The target is general stress protein 26 from Pseudomonadota, or possibly one domain of it. Its binding site is a set of β-strands rich in hydrophobic side chains, bordered by more polar loops.

Target sequence: MQRSQEFKNVAQAMGKIDFCMMQTVGEQGVRTRPMSNNGEVEYDGDNWFFTSADTVKVREIQQDARVQLVFVDSQAVNFIAVWGRGEVVEDAGLKKKLWREELKEWFPEGPEDKDVLLIKVSATRIQSWGQMGEHVLHLDA

Starting binder, an 88-residue minibinder: NRLAELIKLFYKMADPVNTENSDYLKRKKQELLDAFKDLLEKVENSDPDDKKKMKKFAKQLQFIAAQAFVVWLQAKGLIPVDSDDDNQ

Here is the predicted structure of the unmutated complex.
């Protein structure tokens, strides 16, 4: 799949943003919470998040894969919304590859902690606003 | 000025017309406006050379901005509005 310049601009902007807001679908409607973003990973259409296994977001994603992500860079004045599908991933090797030491503040047992899982969010639509311009990107699923 | 541009966007998101049809959006909008005003007061009353404190304020601002943008997207109908009963 060939990536447009607009996609490359989004990937670059997203890489500078250390938090996003993740919206998941539950029985009571949607829930929104902050999630740490690893800017060291080059964005290729998939976002990866660490989470505790026993959380509402994990249960909701397992029942309904629809996920929205919202990224804001207040300094660069860039805004990104991602519509995608979430997947809970249990992969010890991938946890080690994606691990960053600052995550010990939330996951003190480190990447070996069996109660720590990954969430993969695969984008189907991205929309941008702000300094990078207003664009809508559709990614084939 | 980047902060000024963000403030303009935040005030545009505060437009009552955009949130009239949801009690959740009205409540969240007011909560975010109050948090923003509180943060500005803390910044004004702090030593600008205290790098640790300024970094904490910048992170708090980023979090407020992200929530405000979620509210704006919800008010525009671009993403779903959170359930009113998510508080209980």

At the start, the binder lays helix 3 across the strands, rests helix 1 beside target residues S74 to F79, and extends its C-terminal loop past target W83 and V30. Every structure and effect on binding here is a prediction model's guess, presumably a sensible one, and none is measured. Each mutant carries replacements in the binder and is made from, and compared with, the best design so far.

## Mutant 1: W72→V

Q: W72, on binder helix 3, lies against target W129. What happens with valine in its place?

A: Predicted affinity is lower, and the binder cannot be placed with confidence. Valine is probably too short to replace the broad contact between the tryptophan rings. W72 stays.

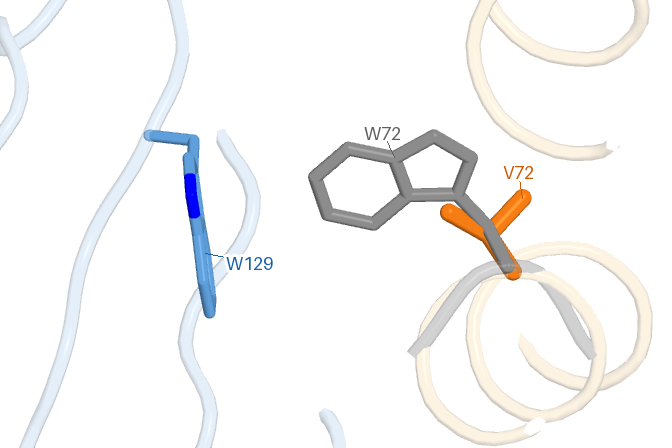
W72→V beside target W129, with the old side chain in gray, the new one in orange and the target in blue. Each close-up shows one of several predicted models, with close polar atoms joined by dashes; the description keeps to bonds found in a majority of the models.

## Mutant 2: V81→E

Q: In the binder's terminal loop, V81 only grazes target V30. How does a charged glutamate fare there?

A: Predicted affinity is much higher. E81 still just grazes V30, but helix 1 changes its contacts: binder F10 meets target S74 and F79, and binder M13 reaches F79 too, while binder R2, L6 and L9 lose their packing against target Q75, S74 and F79, respectively. Glutamate may suit an exposed loop better, though its own contacts do not explain the gain. This becomes the best design so far.

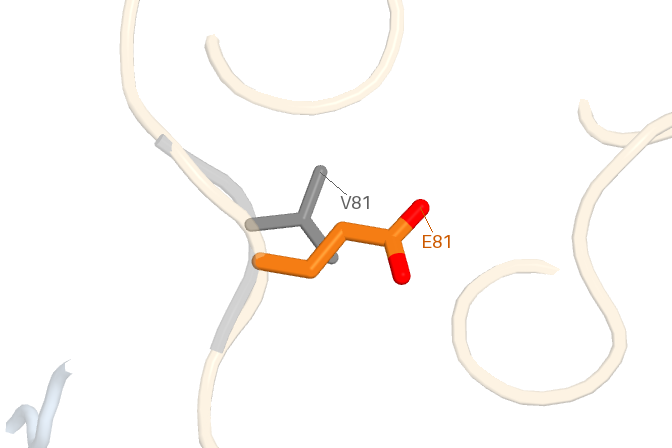
V81→E, with no target residue near enough to draw.

## Mutant 3: F63→Y and F69→I

Q: On helix 3, F63 touches target F19 and P34, while binder F69 nestles among target V70, V72, F79, I80 and W129. What if they become tyrosine and isoleucine?

A: The pair has far lower predicted affinity, and no reliable binding arrangement emerges. Isoleucine may underfill the hydrophobic patch, or tyrosine's hydroxyl may be awkward to bury. Either could be responsible.

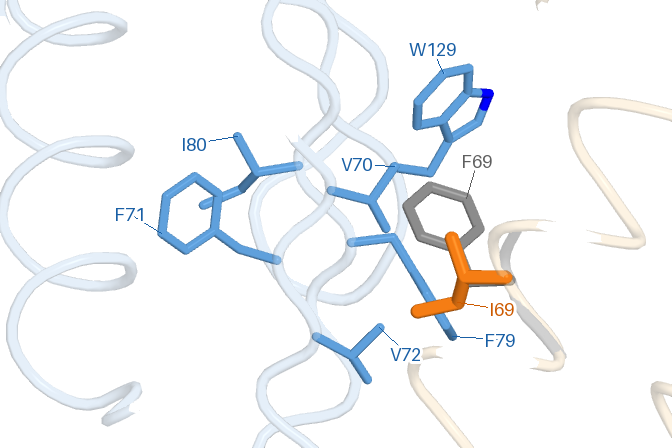
F69→I overlaid on the earlier pose, among target V70, V72, F79, I80 and W129.

## Mutant 4: M13→G and Q62→W

Q: M13 on helix 1 contacts target F79. Q62 on helix 3 touches target F19 and hydrogen-bonds to target S74 and the backbone of V72 and S74. What do glycine and tryptophan do here?

A: Predicted affinity falls much lower, and the binder's position becomes uncertain. Tryptophan probably cannot reproduce the glutamine amide's hydrogen bonds, while glycine removes a hydrophobic side chain and may loosen helix 1. Neither is kept.

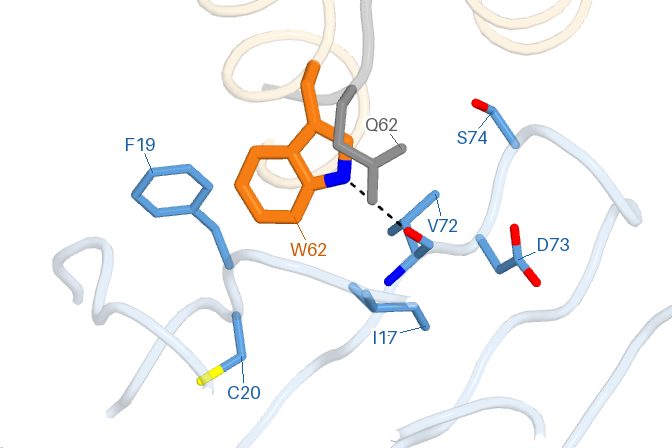
Q62→W with target F19, V72, D73 and S74.

## Mutant 5: I79→L

Q: The binder's loop residue I79 rests against target Q68 and W83. What comes of using its isomer, leucine?

A: The result is much lower predicted affinity, with no dependable pose. Moving the side chain's branch point may disturb the loop in this particular design, but there are no reliable contacts to explain so large an effect.

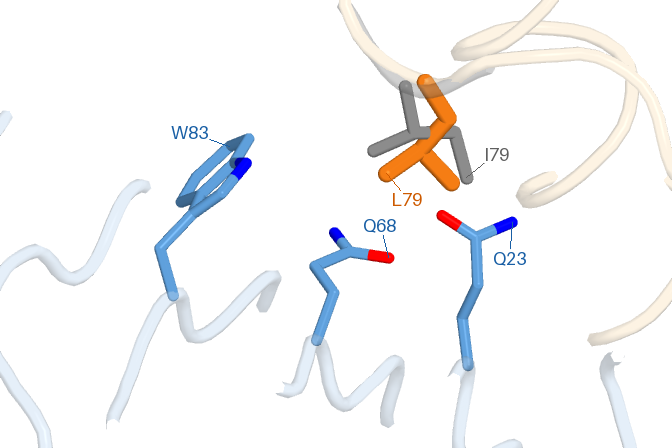
I79→L near target Q23, Q68 and W83.

## Mutant 6: P80→V and D86→Q

Q: In the same loop, P80 touches target Q23 and V30, and its backbone hydrogen-bonds to Q23. Binder D86 forms a salt bridge with target R31. How do valine and glutamine compare?

A: Together they give far lower predicted affinity. The binder shifts, its V80 meets target V25, its Q86 finds no lasting partner, and its I79 leaves target W83. Losing proline's rigidity, aspartate's charge or both may unseat the loop.

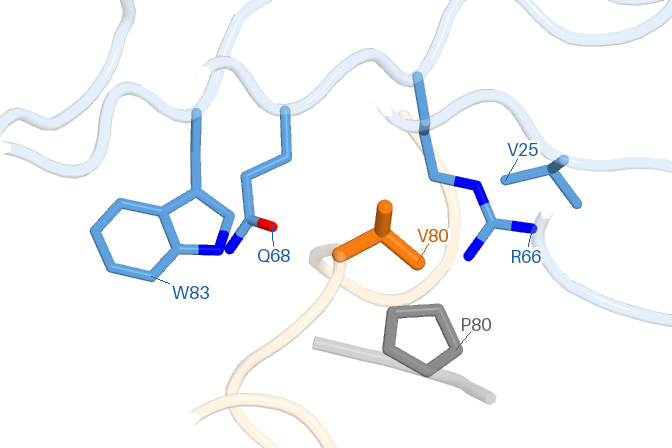
P80→V with the old binder overlaid on the new pose, near target V25, R66, Q68 and W83.

## Mutant 7: V43→A

Q: V43 sits on helix 2 and makes no sustained contact with the target. What does trimming it to alanine do?

A: Predicted affinity comes out lower. A43 also stays off the target, but binder L6 replaces F10 against target S74, and binder F63 and S83 pick up target M21 and G29. The effect is presumably indirect, perhaps through looser packing within the binder.

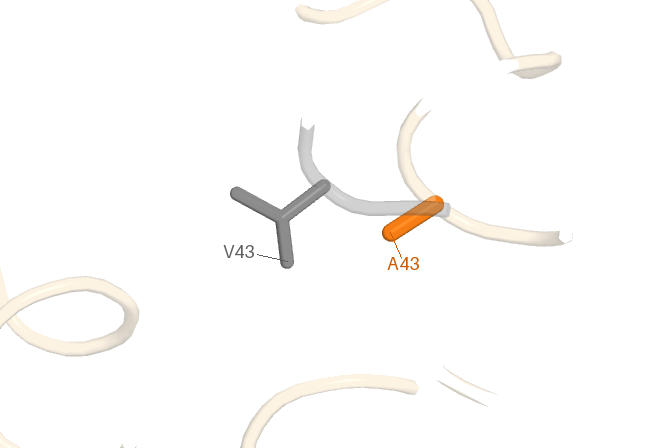
V43→A, with no target residue within drawing range.

## Mutant 8: F10→H

Q: F10 on helix 1 lies against target V72, S74 and F79. How does histidine's smaller, more polar ring fare?

A: This mutant has much lower predicted affinity and cannot be docked convincingly. In this sequence context, histidine may not make up for phenylalanine's hydrophobic contact. The V81→E design remains the best so far.

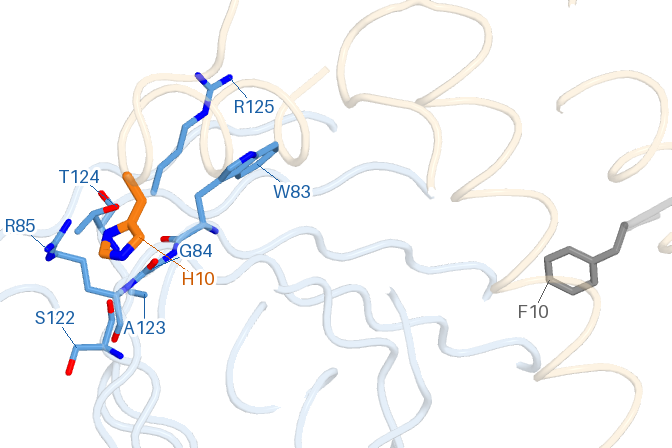
F10→H overlaid on the earlier pose, with target W83 to R85 and S122 to R125.

## Mutant 9: A68→G

Q: A68 belongs to helix 3 but has no regular partner on the target. What happens when it becomes glycine?

A: Predicted affinity is far lower. G68 makes no lasting contact either, but among other shifts, binder Q62 loses its hydrogen bonds to target S74, and binder F10 leaves that serine too. Flexible glycine plausibly destabilizes the helix that presents the main binding residues.

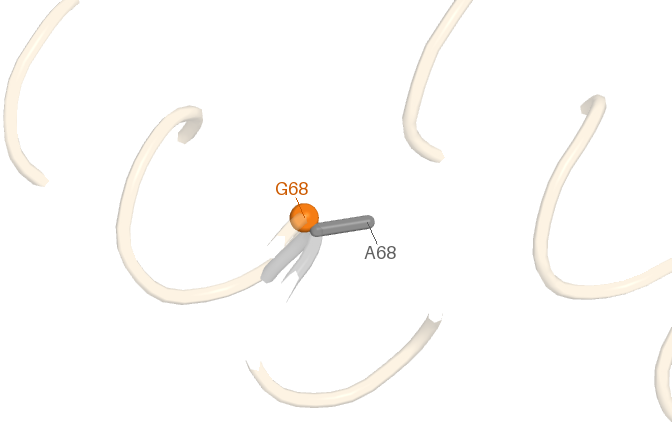
A68→G, with no target residue close enough to show.

## Mutant 10: S83→D

Q: The backbone of S83, in the binder's terminal loop, hydrogen-bonds to the backbone of target V30. What does aspartate do there?

A: It sends predicted affinity much lower, leaving no trustworthy pose. Even a backbone contact needs a compatible side chain, and aspartate's charge or conformational preferences may disrupt this close approach.

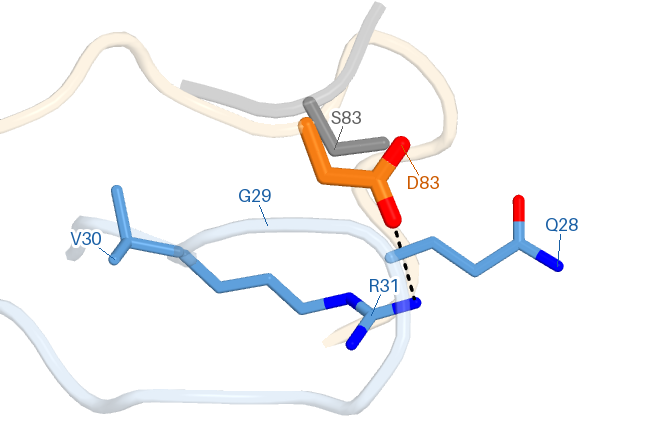
S83→D alongside target Q28, G29, V30 and R31.

## Mutant 11: D86→E

Q: Binder D86 lies against target R31 in a salt bridge. What is the effect of glutamate, equally charged but one carbon longer?

A: Predicted affinity is lower. E86 holds no consistent contact, although binder S83 now touches target G29. The salt bridge seems to depend on reach as well as charge, and D86 stays.

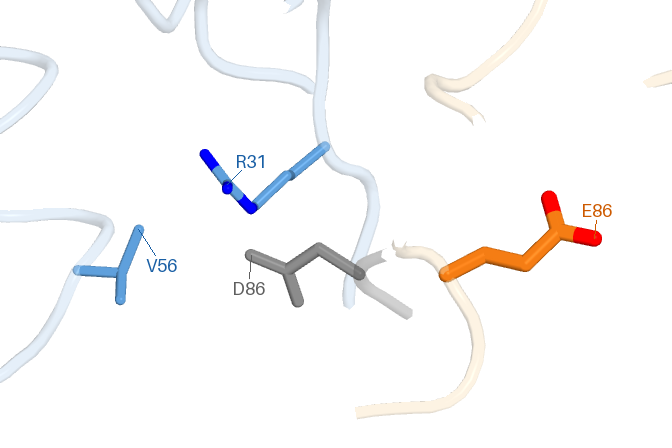
D86→E with target R31 and V56.

## Mutant 12: Q62→I and A66→F

Q: Binder Q62 touches target F19 and hydrogen-bonds to V72 and S74. One helical turn along, A66 sits against target F19, M21 and V72. What if they become isoleucine and phenylalanine?

A: Much lower predicted affinity follows, with the binder's placement unresolved. Isoleucine's side chain cannot hydrogen-bond, and phenylalanine may be too bulky for alanine's space. Their effects cannot be separated here.

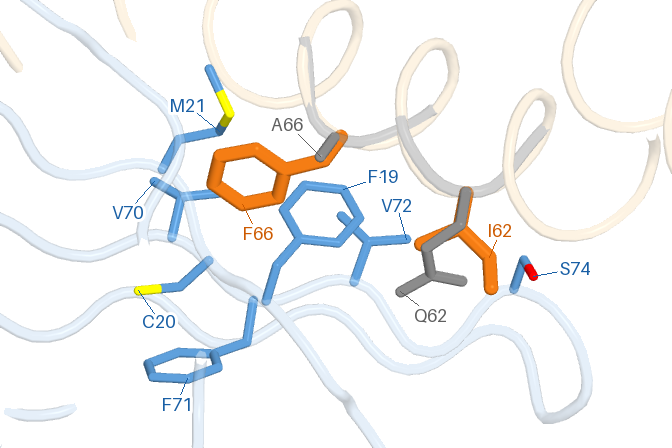
Q62→I and A66→F overlaid on the earlier pose, with target F19, M21, V70, V72 and S74.

## Mutant 13: F10→H and K12→Q

Q: On helix 1, F10 contacts target V72, S74 and F79, while binder K12 has no persistent target contact. How do histidine and glutamine fare together?

A: Predicted affinity is much higher, making this the best design so far, and both replacements carry forward. H10 stays against target S74 and F79 and adds a hydrogen bond to the S74 backbone, while binder A66 loses target M21.

Mutant 8 differs only in keeping K12, so K12→Q changes how the histidine fares. Removing a positive charge may help helix 1 position H10, but the contacts do not show how, and K12→Q is not tested alone.

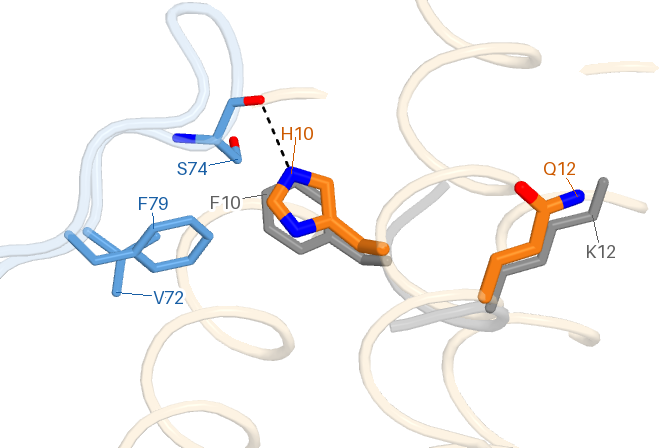
F10→H and K12→Q with target V72, S74 and F79.

## Mutant 14: R27→K and I79→L

Q: R27 on helix 2 has no stable contact with the target, and binder I79 touches target Q68 and W83. What do lysine and leucine bring?

A: They bring far lower predicted affinity. L79 keeps target Q68 but loses W83, and binder A66 and F69 lose target F19 and I80. Leucine may sit less well in this mutant, though an indirect effect of K27 is also possible.

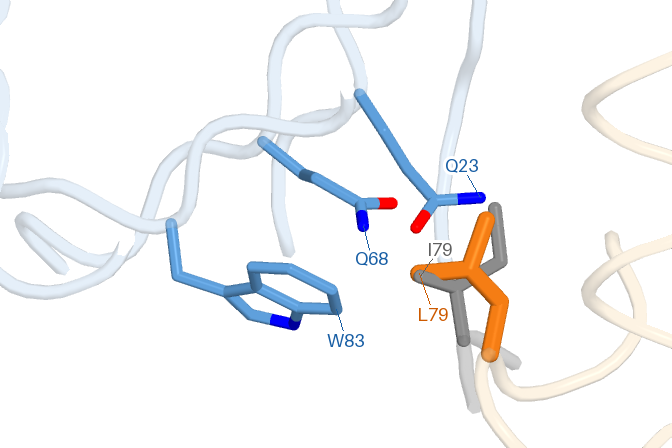
I79→L beside target Q23, Q68 and W83.

## Mutant 15: L3→S

Q: L3, near the start of helix 1, only brushes target Q75. What happens with a small, polar serine?

A: Predicted affinity ends up much lower. Helix 1 finds different neighbors: S3 skims target R125 and V136, binder I7 meets target W83, and binder H10 trades its hydrogen bond to target S74 for one to R66. Leucine may help hold this helix in place despite touching so little of the target.

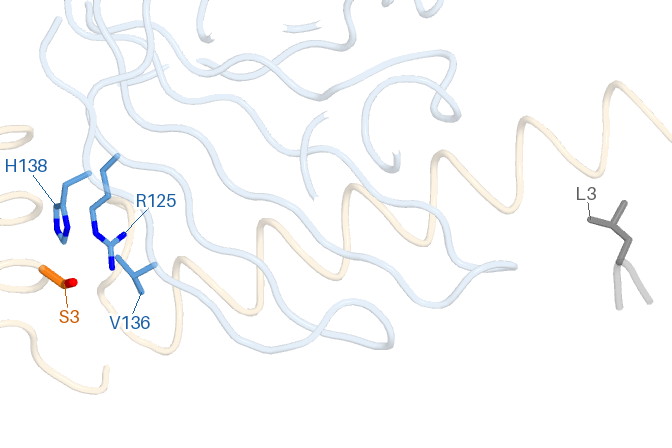
L3→S with the old binder overlaid on the new pose, near target R125, V136 and H138.

## Mutant 16: A58→G and L61→V

Q: On helix 3, A58 lightly touches target S74 and Q75, and binder L61 leans on that same serine. How do glycine and valine do?

A: Predicted affinity is far lower, and no clear pose is found. Both new residues favor helices less than the ones they replace, so either may weaken helix 3. Valine also has a shorter reach.

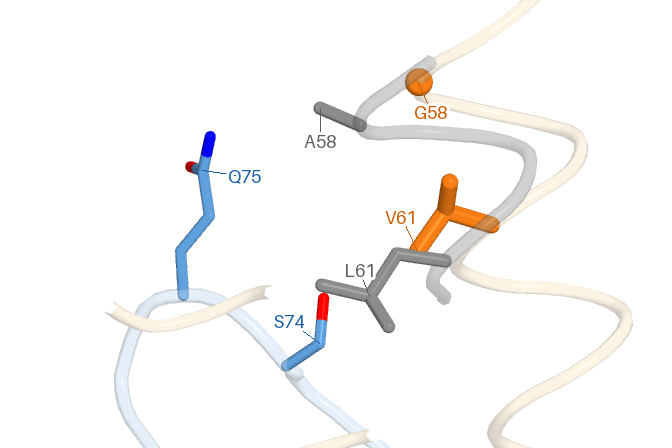
A58→G and L61→V near target S74 and Q75.

## Mutant 17: S46→A and I79→L

Q: S46, in a binder loop, has no regular target partner, while binder I79 contacts target Q68 and W83. What results from alanine and leucine?

A: Predicted affinity is about the same, and the mutant is not adopted. L79 keeps both partners. Binder L78 gains a backbone hydrogen bond to target W83, binder A66 and P80 gain target M21 and Q23, and binder F69 loses target I80. Leucine can apparently fit here, depending on the rest of the sequence, though the contacts do not explain what A46 contributes.

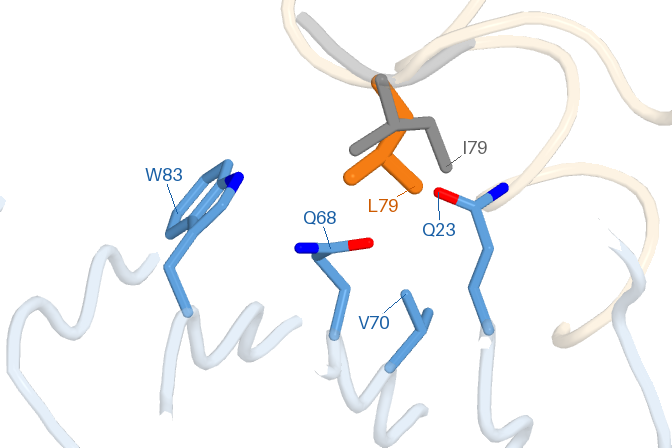
I79→L among target Q23, Q68, V70 and W83.

## Mutant 18: D38→E

Q: D38 on helix 2 makes no lasting contact with the target. What does lengthening it to glutamate do?

A: It leaves predicted affinity essentially unchanged, and D38 stays. E38 is also off the interface, though binder F63 loses target P34. Keeping the charge at a position outside the site probably disturbs little.

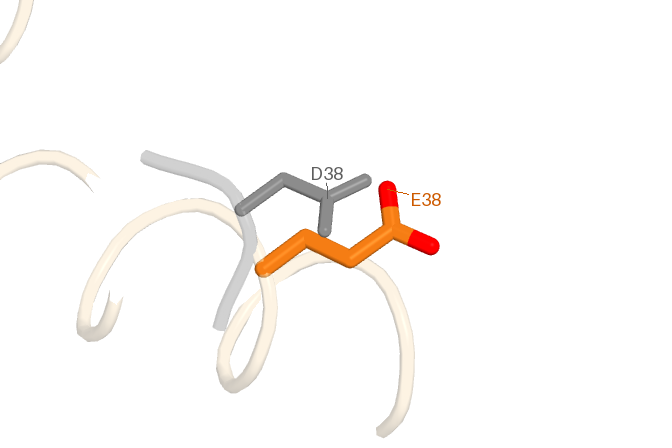
D38→E, with no target residue near enough to appear.

## Mutant 19: A66→M and W72→F

Q: On helix 3, A66 meets target F19 and V72, and binder W72 meets target W129. What if they become methionine and phenylalanine?

A: The combination has much lower predicted affinity and no well-defined pose. Methionine may crowd a tight spot, and phenylalanine offers target W129 less ring surface. Either or both could account for the loss.

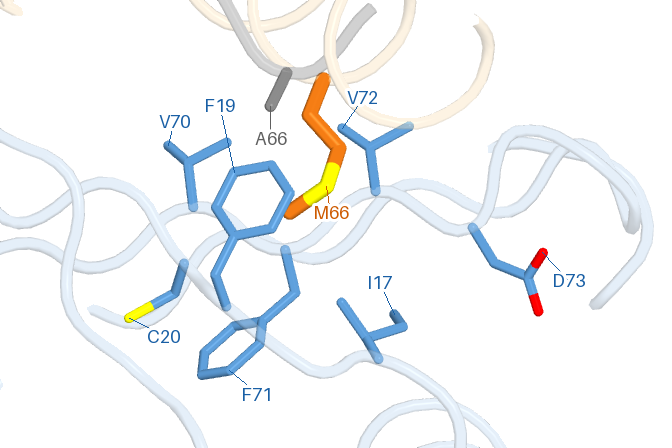
A66→M overlaid on the earlier pose, with target I17, F19, V70 and V72.

## What this target wants

The best design overall is mutant 13, which carries F10→H, K12→Q and V81→E. Its predicted affinity is much higher than the starting binder's, and its interface is modelled with confidence.

Final sequence: NRLAELIKLHYQMADPVNTENSDYLKRKKQELLDAFKDLLEKVENSDPDDKKKMKKFAKQLQFIAAQAFVVWLQAKGLIPEDSDDDNQ

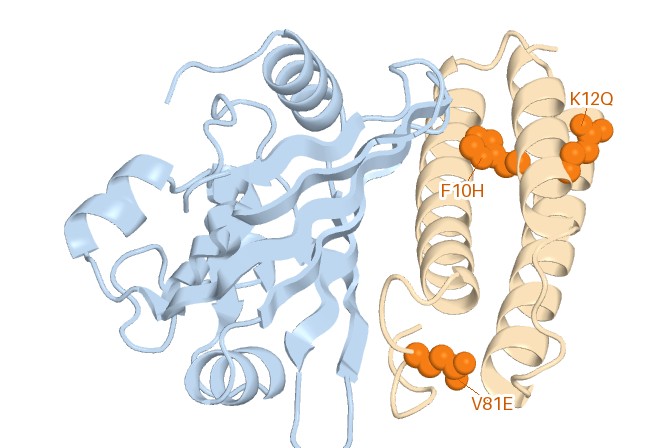
The final complex, with the target in pale blue, the binder in pale orange and the side chains that differ from the start as orange spheres.

The predictions favor a firm helix 3 with large aromatic residues: F69 in the patch formed by target V70, V72, F79, I80 and W129, W72 against target W129, and F63 against target F19 and P34. Binder V70 and L73 extend this hydrophobic face, small A66 fits close to the strands, and Q62 supplies hydrogen bonds to target V72 and S74. The preferences at binder positions 62, 63, 66 and 69 rest on paired replacements, so they are less certain.

On helix 1, the predictions favor H10 beside target S74 and F79, provided binder Q12 accompanies it. In the terminal loop they favor glutamate at 81, proline at 80 beside target Q23 and V30, and the hydrogen bonds of binder D82 and S83 to target T32 and V30. Isoleucine is more dependable than leucine at binder position 79. Aspartate does better than glutamate at 86, although its salt bridge is not among the final contacts.

The predictions argue against glycine in helix 3, a small residue at binder position 72, aspartate at 83 and probably bulk at 66. They also disfavor shrinking binder L3 or V43, which seem to support the interface while making little or no contact with the target.